# Design review: a nanobody against a winged helix regulator

The target was a winged helix family transcriptional regulator from Chloroflexota, possibly a single domain of it.

Target sequence: MMEDNFIPLTPSNFDYMVTLVRHCPNAVAYEVLVSESQGYEVTRHEGREMARWRIHELRKALEPDPKKPRFIITVRGSGYRLAL

Starting nanobody, numbered sequentially along the chain like the target: QVQLQESGGGTVQPGGSLKLSCSAAPEIISSDNRVGWFRQAPGQEREFVAGIILSDGTTYYADSVKGRFTISRDNAMNAVYLQMNSVKAEDTAVYYCAALKINYGDTTNYIRLYWGQGTQVTVSS

In silico complex, binder last:
Amino acid sequence: MMEDNFIPLTPSNFDYMVTLVRHCPNAVAYEVLVSESQGYEVTRHEGREMARWRIHELRKALEPDPKKPRFIITVRGSGYRLAL
Amino acid sequence: QVQLQESGGGTVQPGGSLKLSCSAAPEIISSDNRVGWFRQAPGQEREFVAGIILSDGTTYYADSVKGRFTISRDNAMNAVYLQMNSVKAEDTAVYYCAALKINYGDTTNYIRLYWGQGTQVTVSS
């Protein structure tokens, strides 16, 4: 694997990443991921849509292949978690 | 300059034991860092094996290795270990140490993702 040990993140991507790190190895529910990272409350439905978009962007920044994520794992029906 | 270095790979019989080591530069060992092991068998995707959260010592494992492998750290040596017990043929792979560090920068926040070069483990009769 080519080493790329420097991955700059947008403010939102970084806040999501910090939240995933804080809860690792546990899944973070969609609405919790949004509220802890962004500082405002959302419904579970709103959170699912917002988190889906942001996780897509975060995977593009972090994963060697965003379609086969190695680090940011979907926990179906629950949310997302960090593998490492 | 290598910042993560694996060692301890080799050939081991099924049911045997092997201990892998990952040495790291001091700046990789901080309260927000996590260190872990991934492995890649020929023709397979690299998969997570075990991780340790350095801030509180929490360990966690892939289901395929729970009860057989133990991840640990040496606080004084900036090193992380993977004790592999009761090894099976399916454990044959190149094992990679990885570390993830959260960094706050002056203009942009970022993460640092470090990989070692890998150490081969072969389980054969």
């Amino acid at each position: 694997m080519m080493e790329d040990n420097f991955i700059p993140l947008t403010p939102s991507n970084f806040d999501y990443m910090v939240t995933l790190v804080r809860h690792c190895p546990n899944a973070v529910a969609y609405e919790v991921l949004v509220s802890e990272s962004q500082g405002y409350e959302v419904t579970r439905h709103e959170g699912r849509e917002m988190a889906r978009w942001r996780i897509h962007e975060l995977r593009k920044a972090l994963e060697p292949d965003p379609k086969k994520p190695r680090f940011i794992i979907t926990v179906r029906g629950s949310g997302y978690r960090l593998a490492l | 300059q290598v910042q993560l270095q694996e060692s301890g790979g080799g050939t081991v019989q099924p049911g045997g034991s092997l201990k892998l080591s990952c040495s790291a530069a001091p700046e990789i060992i901080s309260s927000d860092n996590r260190v872990g092991w991934f492995r890649q068998a020929p023709g397979q995707e690299r998969e997570f094996v075990a991780g340790i959260i350095l801030s509180d010592g929490t360990t966690y494992y892939a289901d395929s290795v729970k009860g057989r492998f133990t991840i640990s750290r040496d606080n004084a040596m900036n090193a992380v270990y993977l004790q592999m017990n009761s090894v099976k043929a399916e454990d044959t792979a190149v094992y990679y140490c990885a570390a993830l560090k959260i960094n706050y920068g002056d203009t942009t926040n970022y993460i640092r993702l470090y990989w070692g070069q890998g150490t081969q483990v072969t389980v054969s009769s």

Nothing was measured in a lab; every structure and every outcome below was computed.

## G36Q + Y104D

With G36Q + Y104D, predicted binding was far weaker than for the starting design, which remained the baseline. In the binder, G36 in CDR1 had only grazed the target's L84, while Y104 in CDR3 had rested against the target's helical F14. The candidate could not be placed reliably on the target. Glutamine may have crowded a glycine-sized space, or the aromatic contact may have been missed, but neither mutation was tested alone.

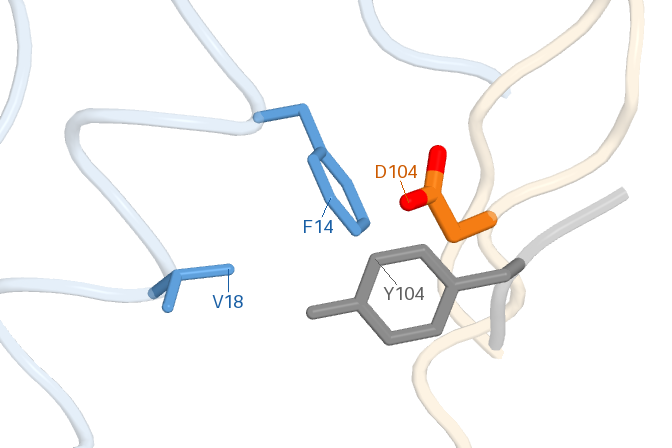
Y104D beside target F14 and V18, with the old side chain in gray, the new one in orange and target residues in blue. These views use one predicted model apiece and draw its polar contacts as dashes; the text goes by what most predictions agree on, which may be fewer bonds.

## I53L + A98Q + T108N + L113P

I53L + A98Q + T108N + L113P came out far behind in the prediction and was dropped. The binder's I53 and A98 had lightly brushed target C24 and L84, respectively, while its T108 lay against target P8 and its L113 against target F71. No dependable pose emerged. Proline restricts the backbone and removes an amide hydrogen, so it could have distorted CDR3, although any of the four mutations might have contributed.

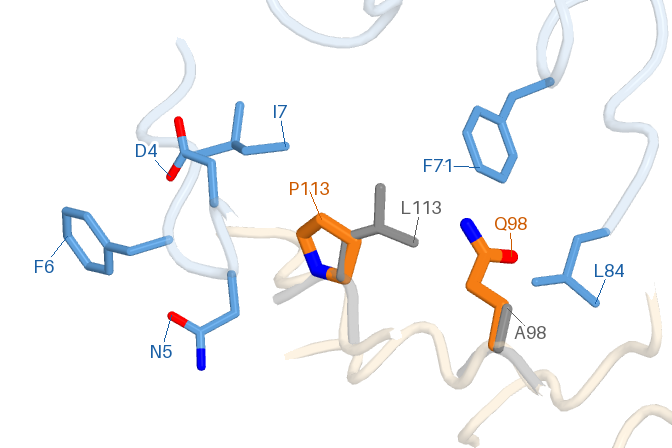
L113P and A98Q, with the candidate overlaid on the baseline pose, near target D4, N5, F6, I7, F71 and L84.

## K101R

K101R left predicted binding essentially unchanged, and the baseline stood. Neither lysine nor arginine at this CDR3 position kept steady contact with the target, and the positive charge was conserved. Elsewhere, binder Y114 reached target D4 while binder R34 let go of target V21.

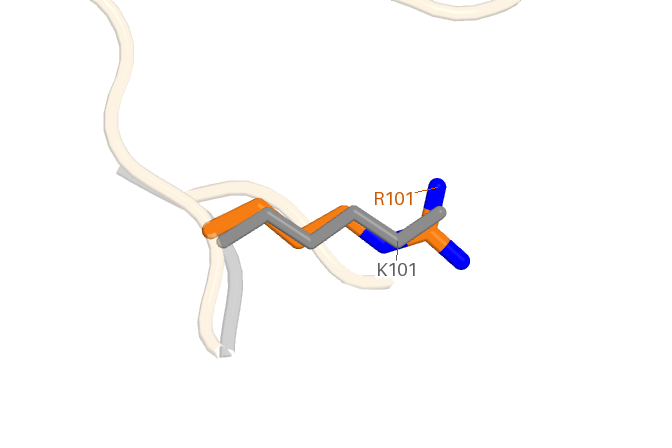
K101R, with no target residue near enough to be drawn.

## A98T

A98T was computed to be unfavorable and was not kept. Like alanine, threonine at this CDR3 position only skimmed the target's L84, but the binder's framework W115 lost its contact with target R70. The branched side chain may have nudged its neighbors; its own contact did not explain the decline.

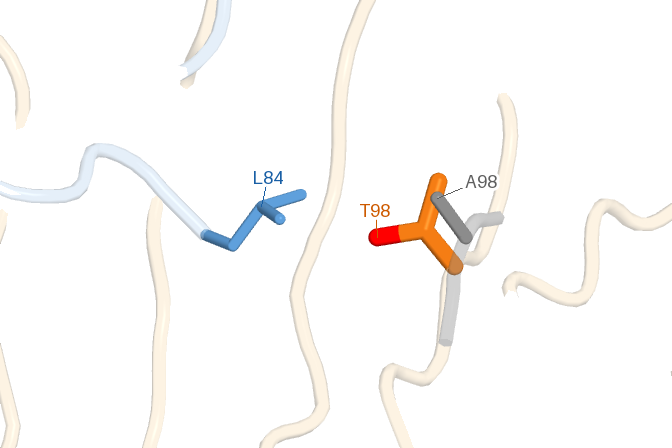
A98T next to target L84.

## R34F + A99R + Y110I + L113Y

R34F + A99R + Y110I + L113Y came out about level in the prediction and was not adopted. The binder took a different pose, in which its residue 34 exchanged target V21, C24 and L84 for the helical patch of F14, V18 and V21. Binder Y110 had lain against target F6 and P8, whereas I110 merely grazed target A61. Binder positions 99 and 113, previously near target L84 and F71, made no lasting contact. The new hydrophobic packing may have offset these losses.

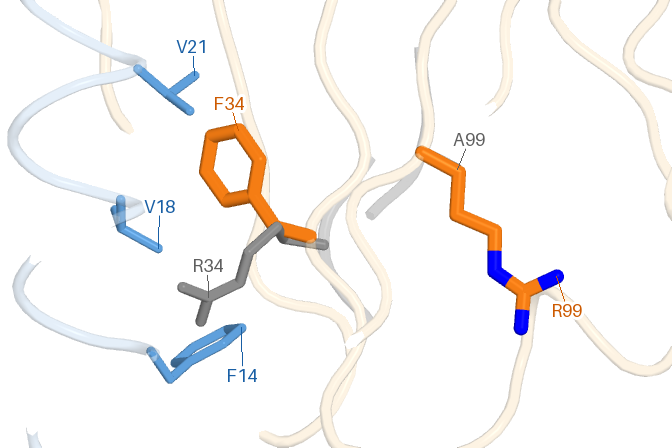
R34F and A99R, with the old binder overlaid on the new pose, near target F14, V18 and V21.

## R34W + K101R + I102L + Y104D

Predicted binding was stronger with R34W + K101R + I102L + Y104D, and this candidate became the baseline. In a shifted pose, binder W34 kept arginine's contacts with target V21, C24 and L84 and added a hydrogen bond to the C24 backbone. An indole offers both a broad nonpolar face and a hydrogen-bond donor, which plausibly suited this site. In CDR3, L102 added target V18 to F14 and V21, R101 reached target F6, and D104 stayed against target F14.

The binder also gained a salt bridge from its D56 to target R22, and its I53 and F48 met target R22 and P25. In exchange, its framework gave up a salt bridge to target K68 and some packing against target R70 and F71. No single mutation could take the credit, and K101R alone had been neutral.

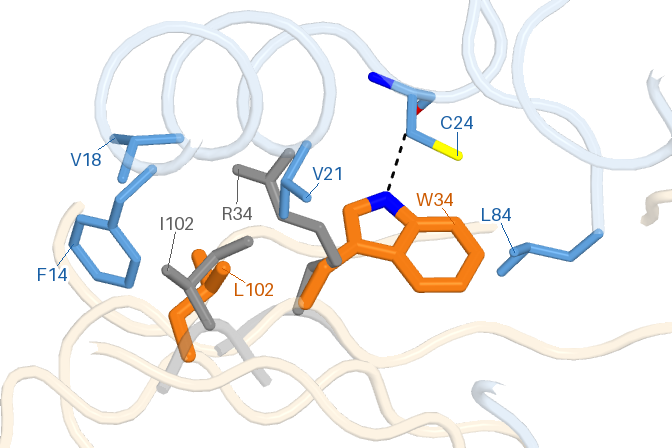
R34W and I102L, with the old binder overlaid on the new pose, among target F14, V18, V21, C24 and L84.

## L113I

L113I was computed to be highly unfavorable and was discarded. In the new baseline, binder L113 had nestled among target M2, E3, F71 and L84, with a main-chain hydrogen bond to M2. Isoleucine lost that packing and bonded to the backbone of target N5 instead. The hydrogen bonds from binder W34 to target C24 and from binder W115 to target E3 also disappeared. Since the two residues are isomers, shape was the likely cause: isoleucine branches closer to the backbone.

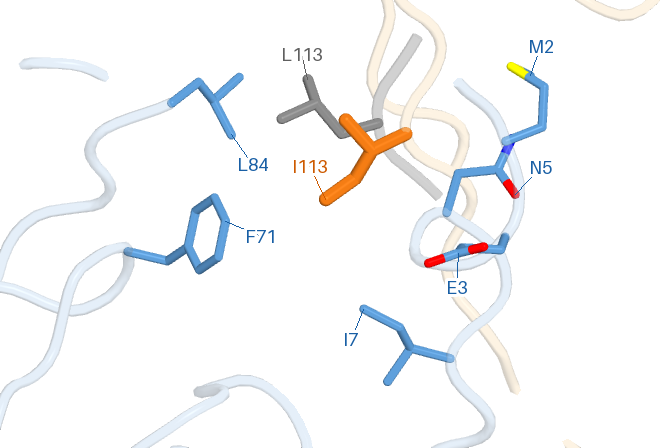
L113I among target M2, E3, N5, I7, F71 and L84.

## W34F + D56S + D104Y + R112F

W34F + D56S + D104Y + R112F fell behind in the prediction, so the baseline stayed. The pose changed, and phenylalanine at binder position 34 again settled on target F14, V18 and V21, without tryptophan's hydrogen bond to target C24. Binder S56 lost the salt bridge to target R22, binder F112 left target N5 and F6, and binder Y104 lay on target T10 instead of F14. Both F34 candidates had now changed pose, suggesting that aromaticity alone did not hold this position in place.

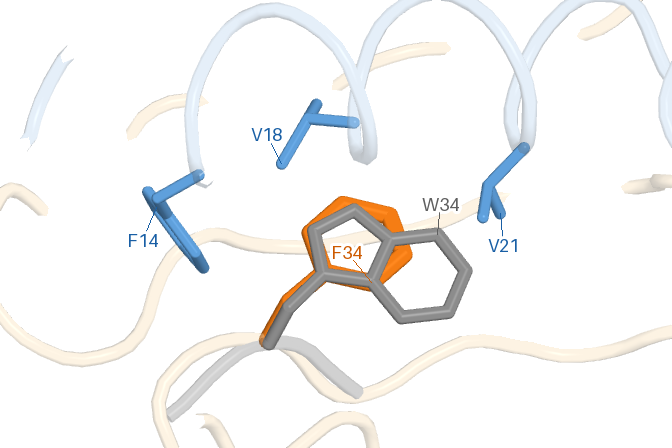
W34F, with the old binder overlaid on the new pose, beside target F14, V18 and V21.

## L100S + N109R

L100S + N109R made predicted binding much weaker and was set aside. Binder L100 had sat against target M2, V21 and L84, while binder N109 had touched target F14 and paired its backbone with that of target L9. The candidate had no reliable placement. A small polar serine probably served that hydrophobic cluster poorly, though the bulky arginine could also have interfered.

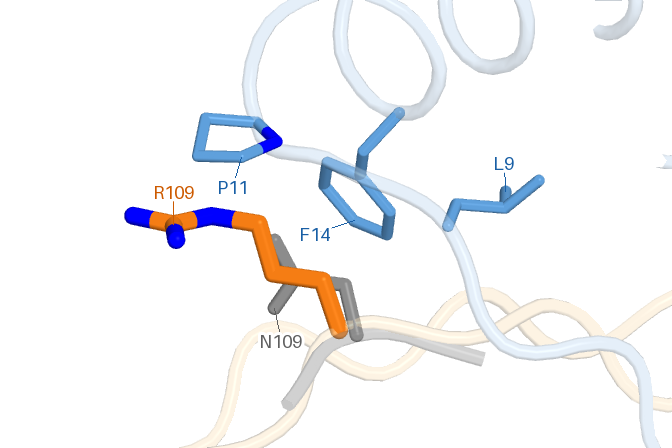
N109R near target L9, P11 and F14.

## D56S + R101K + D104R + D106S

The computed effect of D56S + R101K + D104R + D106S was roughly neutral, and the baseline was retained. Binder R104 stayed on target F14 and formed a salt bridge with target D15, while binder positions 56 and 101 lost target R22 and F6. Binder position 106 had no steady contact before or after. One salt bridge may have compensated for the other.

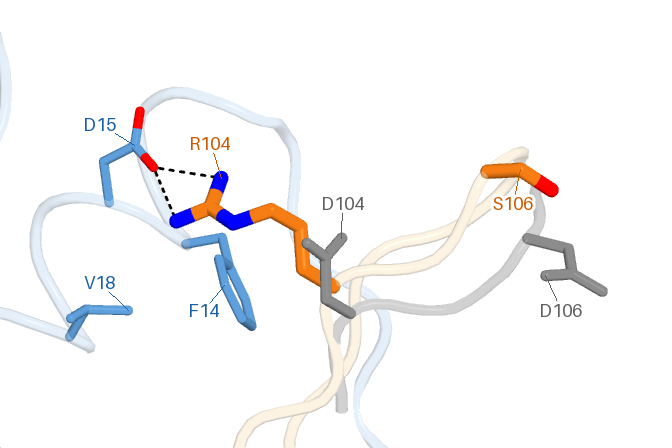
D104R and D106S, with target F14, D15 and V18.

## L102I + L113V

In the prediction, L102I + L113V trailed the baseline by a wide margin and was rejected. The binder's L102 had covered target F14, V18 and V21, and its L113 had fitted among target M2, E3, F71 and L84. No trustworthy pose remained. Valine branches near the backbone just as isoleucine does, so the result echoed L113I, although L102I may have added to the loss.

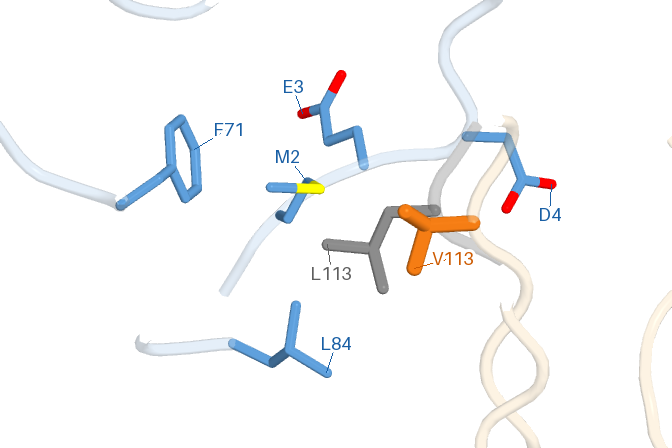
L113V near target M2, E3, D4, F71 and L84.

## D32S + Y60L + L102I + N109L

D32S + Y60L + L102I + N109L gave weaker predicted binding and was not carried forward. Binder Y60 in CDR2 had lain against target R22 and H23 and hydrogen-bonded to the R22 backbone; leucine only brushed target H23, C24 and N26. Binder S32 lost a marginal contact with target V21. Binder I102 kept the same helical partners, and binder L109 preserved the main-chain bond to target L9 while adding target P11. Losing the tyrosine was thus the most visible change, though not an isolated one.

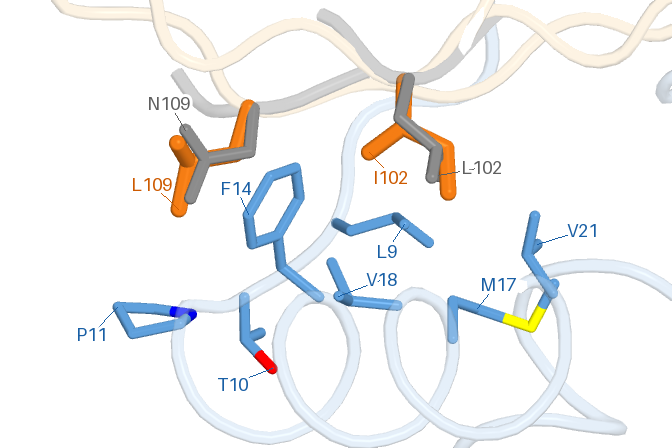
N109L and L102I against target L9, P11, F14, V18 and V21.

## W34R + R101K + N103P + R112M

W34R + R101K + N103P + R112M was computed to be strongly unfavorable, leaving the baseline in place. Binder R34 held only target L84, and binder K101 left target F6. The binder's P103 moved onto target F14, and its M112 kept target N5 and F6. The pose regained features of the starting design, with framework contacts to target K68, R70 and F71 returning as binder I53 and D56 released target R22. This reversal suggested that W34 helped set the newer orientation.

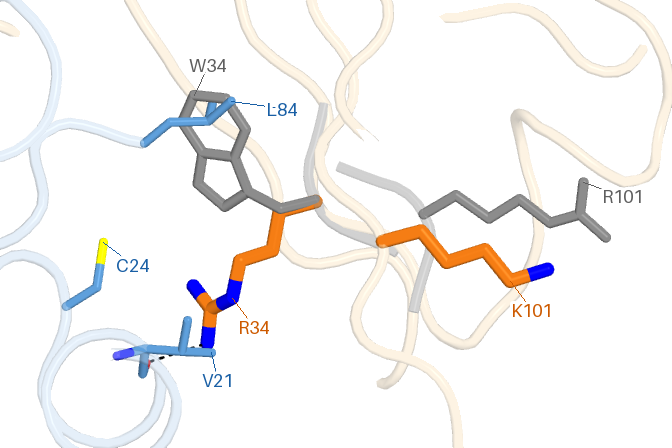
W34R and R101K, with the old binder overlaid on the new pose, near target V21, C24 and L84.

## W34M + R101I

Predicted binding dropped sharply with W34M + R101I, which was also discarded. The mutations replaced the indole that spanned target V21, C24 and L84 and the arginine that touched target F6, and the resulting pose was too uncertain to read. Methionine is hydrophobic but has neither a flat ring nor a side-chain donor, which may explain the loss; a cost from isoleucine could not be excluded.

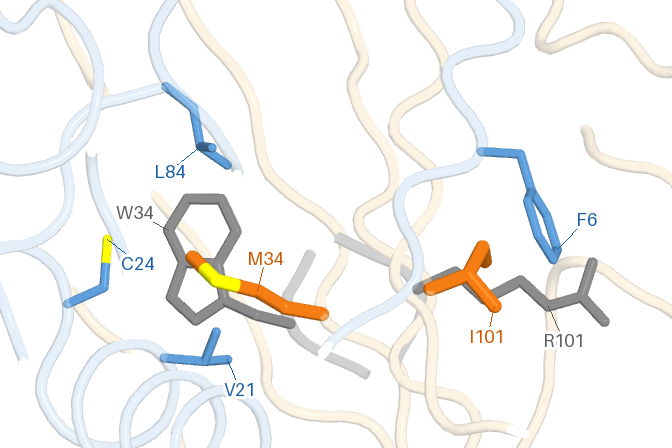
W34M and R101I, with target F6, V21, C24 and L84.

## R101K

R101K alone made no appreciable difference to the prediction, so arginine stayed. Lysine only grazed target F6, where arginine had packed, and binder R112 gained a hydrogen bond to the backbone of target D4. This tolerance made R101K an unlikely explanation for the large loss when it accompanied W34R.

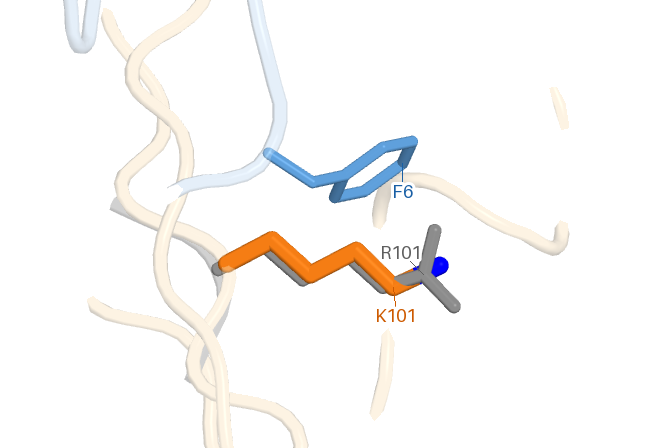
R101K beside target F6.

## S31G

S31G came out ahead in the prediction and entered the baseline. Neither residue at this CDR1 position touched the target consistently, so contacts did not account for the gain. Glycine permits backbone angles that serine disfavors and may have eased the loop leading to binder W34.

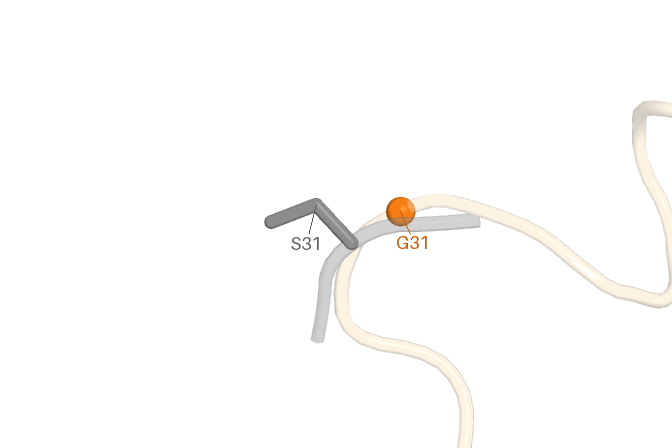
S31G, with no target residue close enough to appear.

## L54W + L100V

L54W + L100V was computed to be favorable, and both mutations were kept. Binder position 54 in CDR2 had no steady target contact with either side chain. Binder V100 retained target V21 and L84 but no longer reached target M2, and binder Y110 lost target P8. These contacts offered no clear reason for the improvement, and the two mutations were not separated.

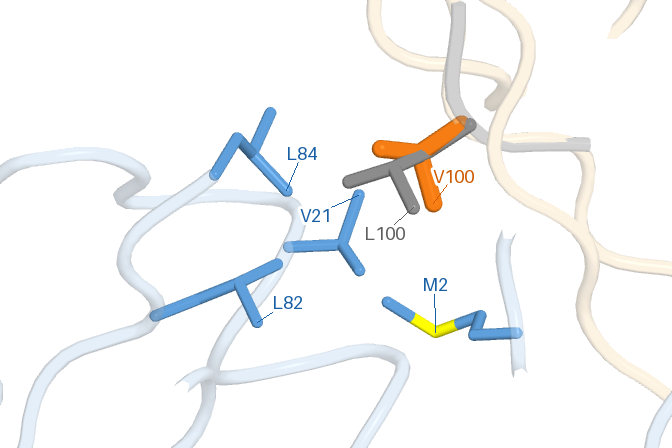
L100V among target M2, V21, L82 and L84.

## S31G + R34W + L54W + L100V + K101R + I102L + Y104D

The best design carried these seven mutations. Its interface was modelled with confidence, and its predicted binding was far stronger than that of the starting nanobody.

Final sequence: QVQLQESGGGTVQPGGSLKLSCSAAPEIISGDNWVGWFRQAPGQEREFVAGIIWSDGTTYYADSVKGRFTISRDNAMNAVYLQMNSVKAEDTAVYYCAAVRLNDGDTTNYIRLYWGQGTQVTVSS

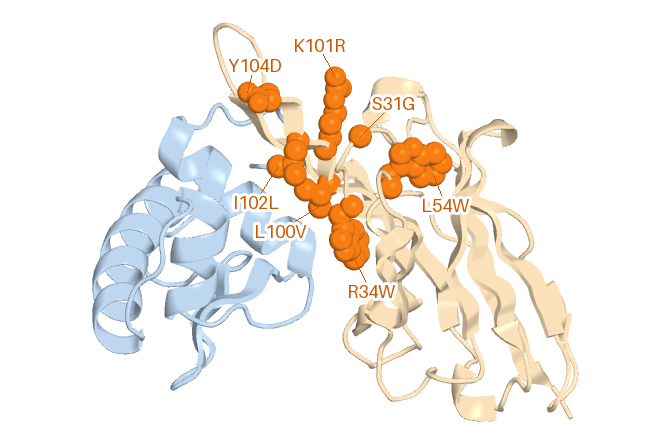
The whole final complex, with the target in pale blue, the binder in pale orange and side chains that differ from the start as orange spheres.

The predictions favored a binder that covered the target's hydrophobic F14, V18, V21 and L84 while following its N-terminal loop. Tryptophan was preferred at binder position 34, where it combined packing with a hydrogen bond to the target's C24 backbone. Leucine at binder position 102 covered the helix, and valine or leucine at 100 bridged target V21 and L84. Binder residues 109, 111 and 113 made main-chain hydrogen bonds to target L9, I7 and M2, respectively, and leucine at 113 was the clearest side-chain requirement.

Around the target's R22, the favored designs used binder I53, D56 and Y60, although the D56 salt bridge appeared replaceable. Binder position 101 accepted arginine or lysine, and 104 accepted either charge. Glycine at binder position 31 helped without steady contact.

The predictions argued against isoleucine at binder position 113 and threonine at 98, each tested alone. With less certainty, because other mutations came along, they also argued against valine or proline at 113, serine at 100, glutamine at 36 or 98, and replacing the binder's W34 or Y60.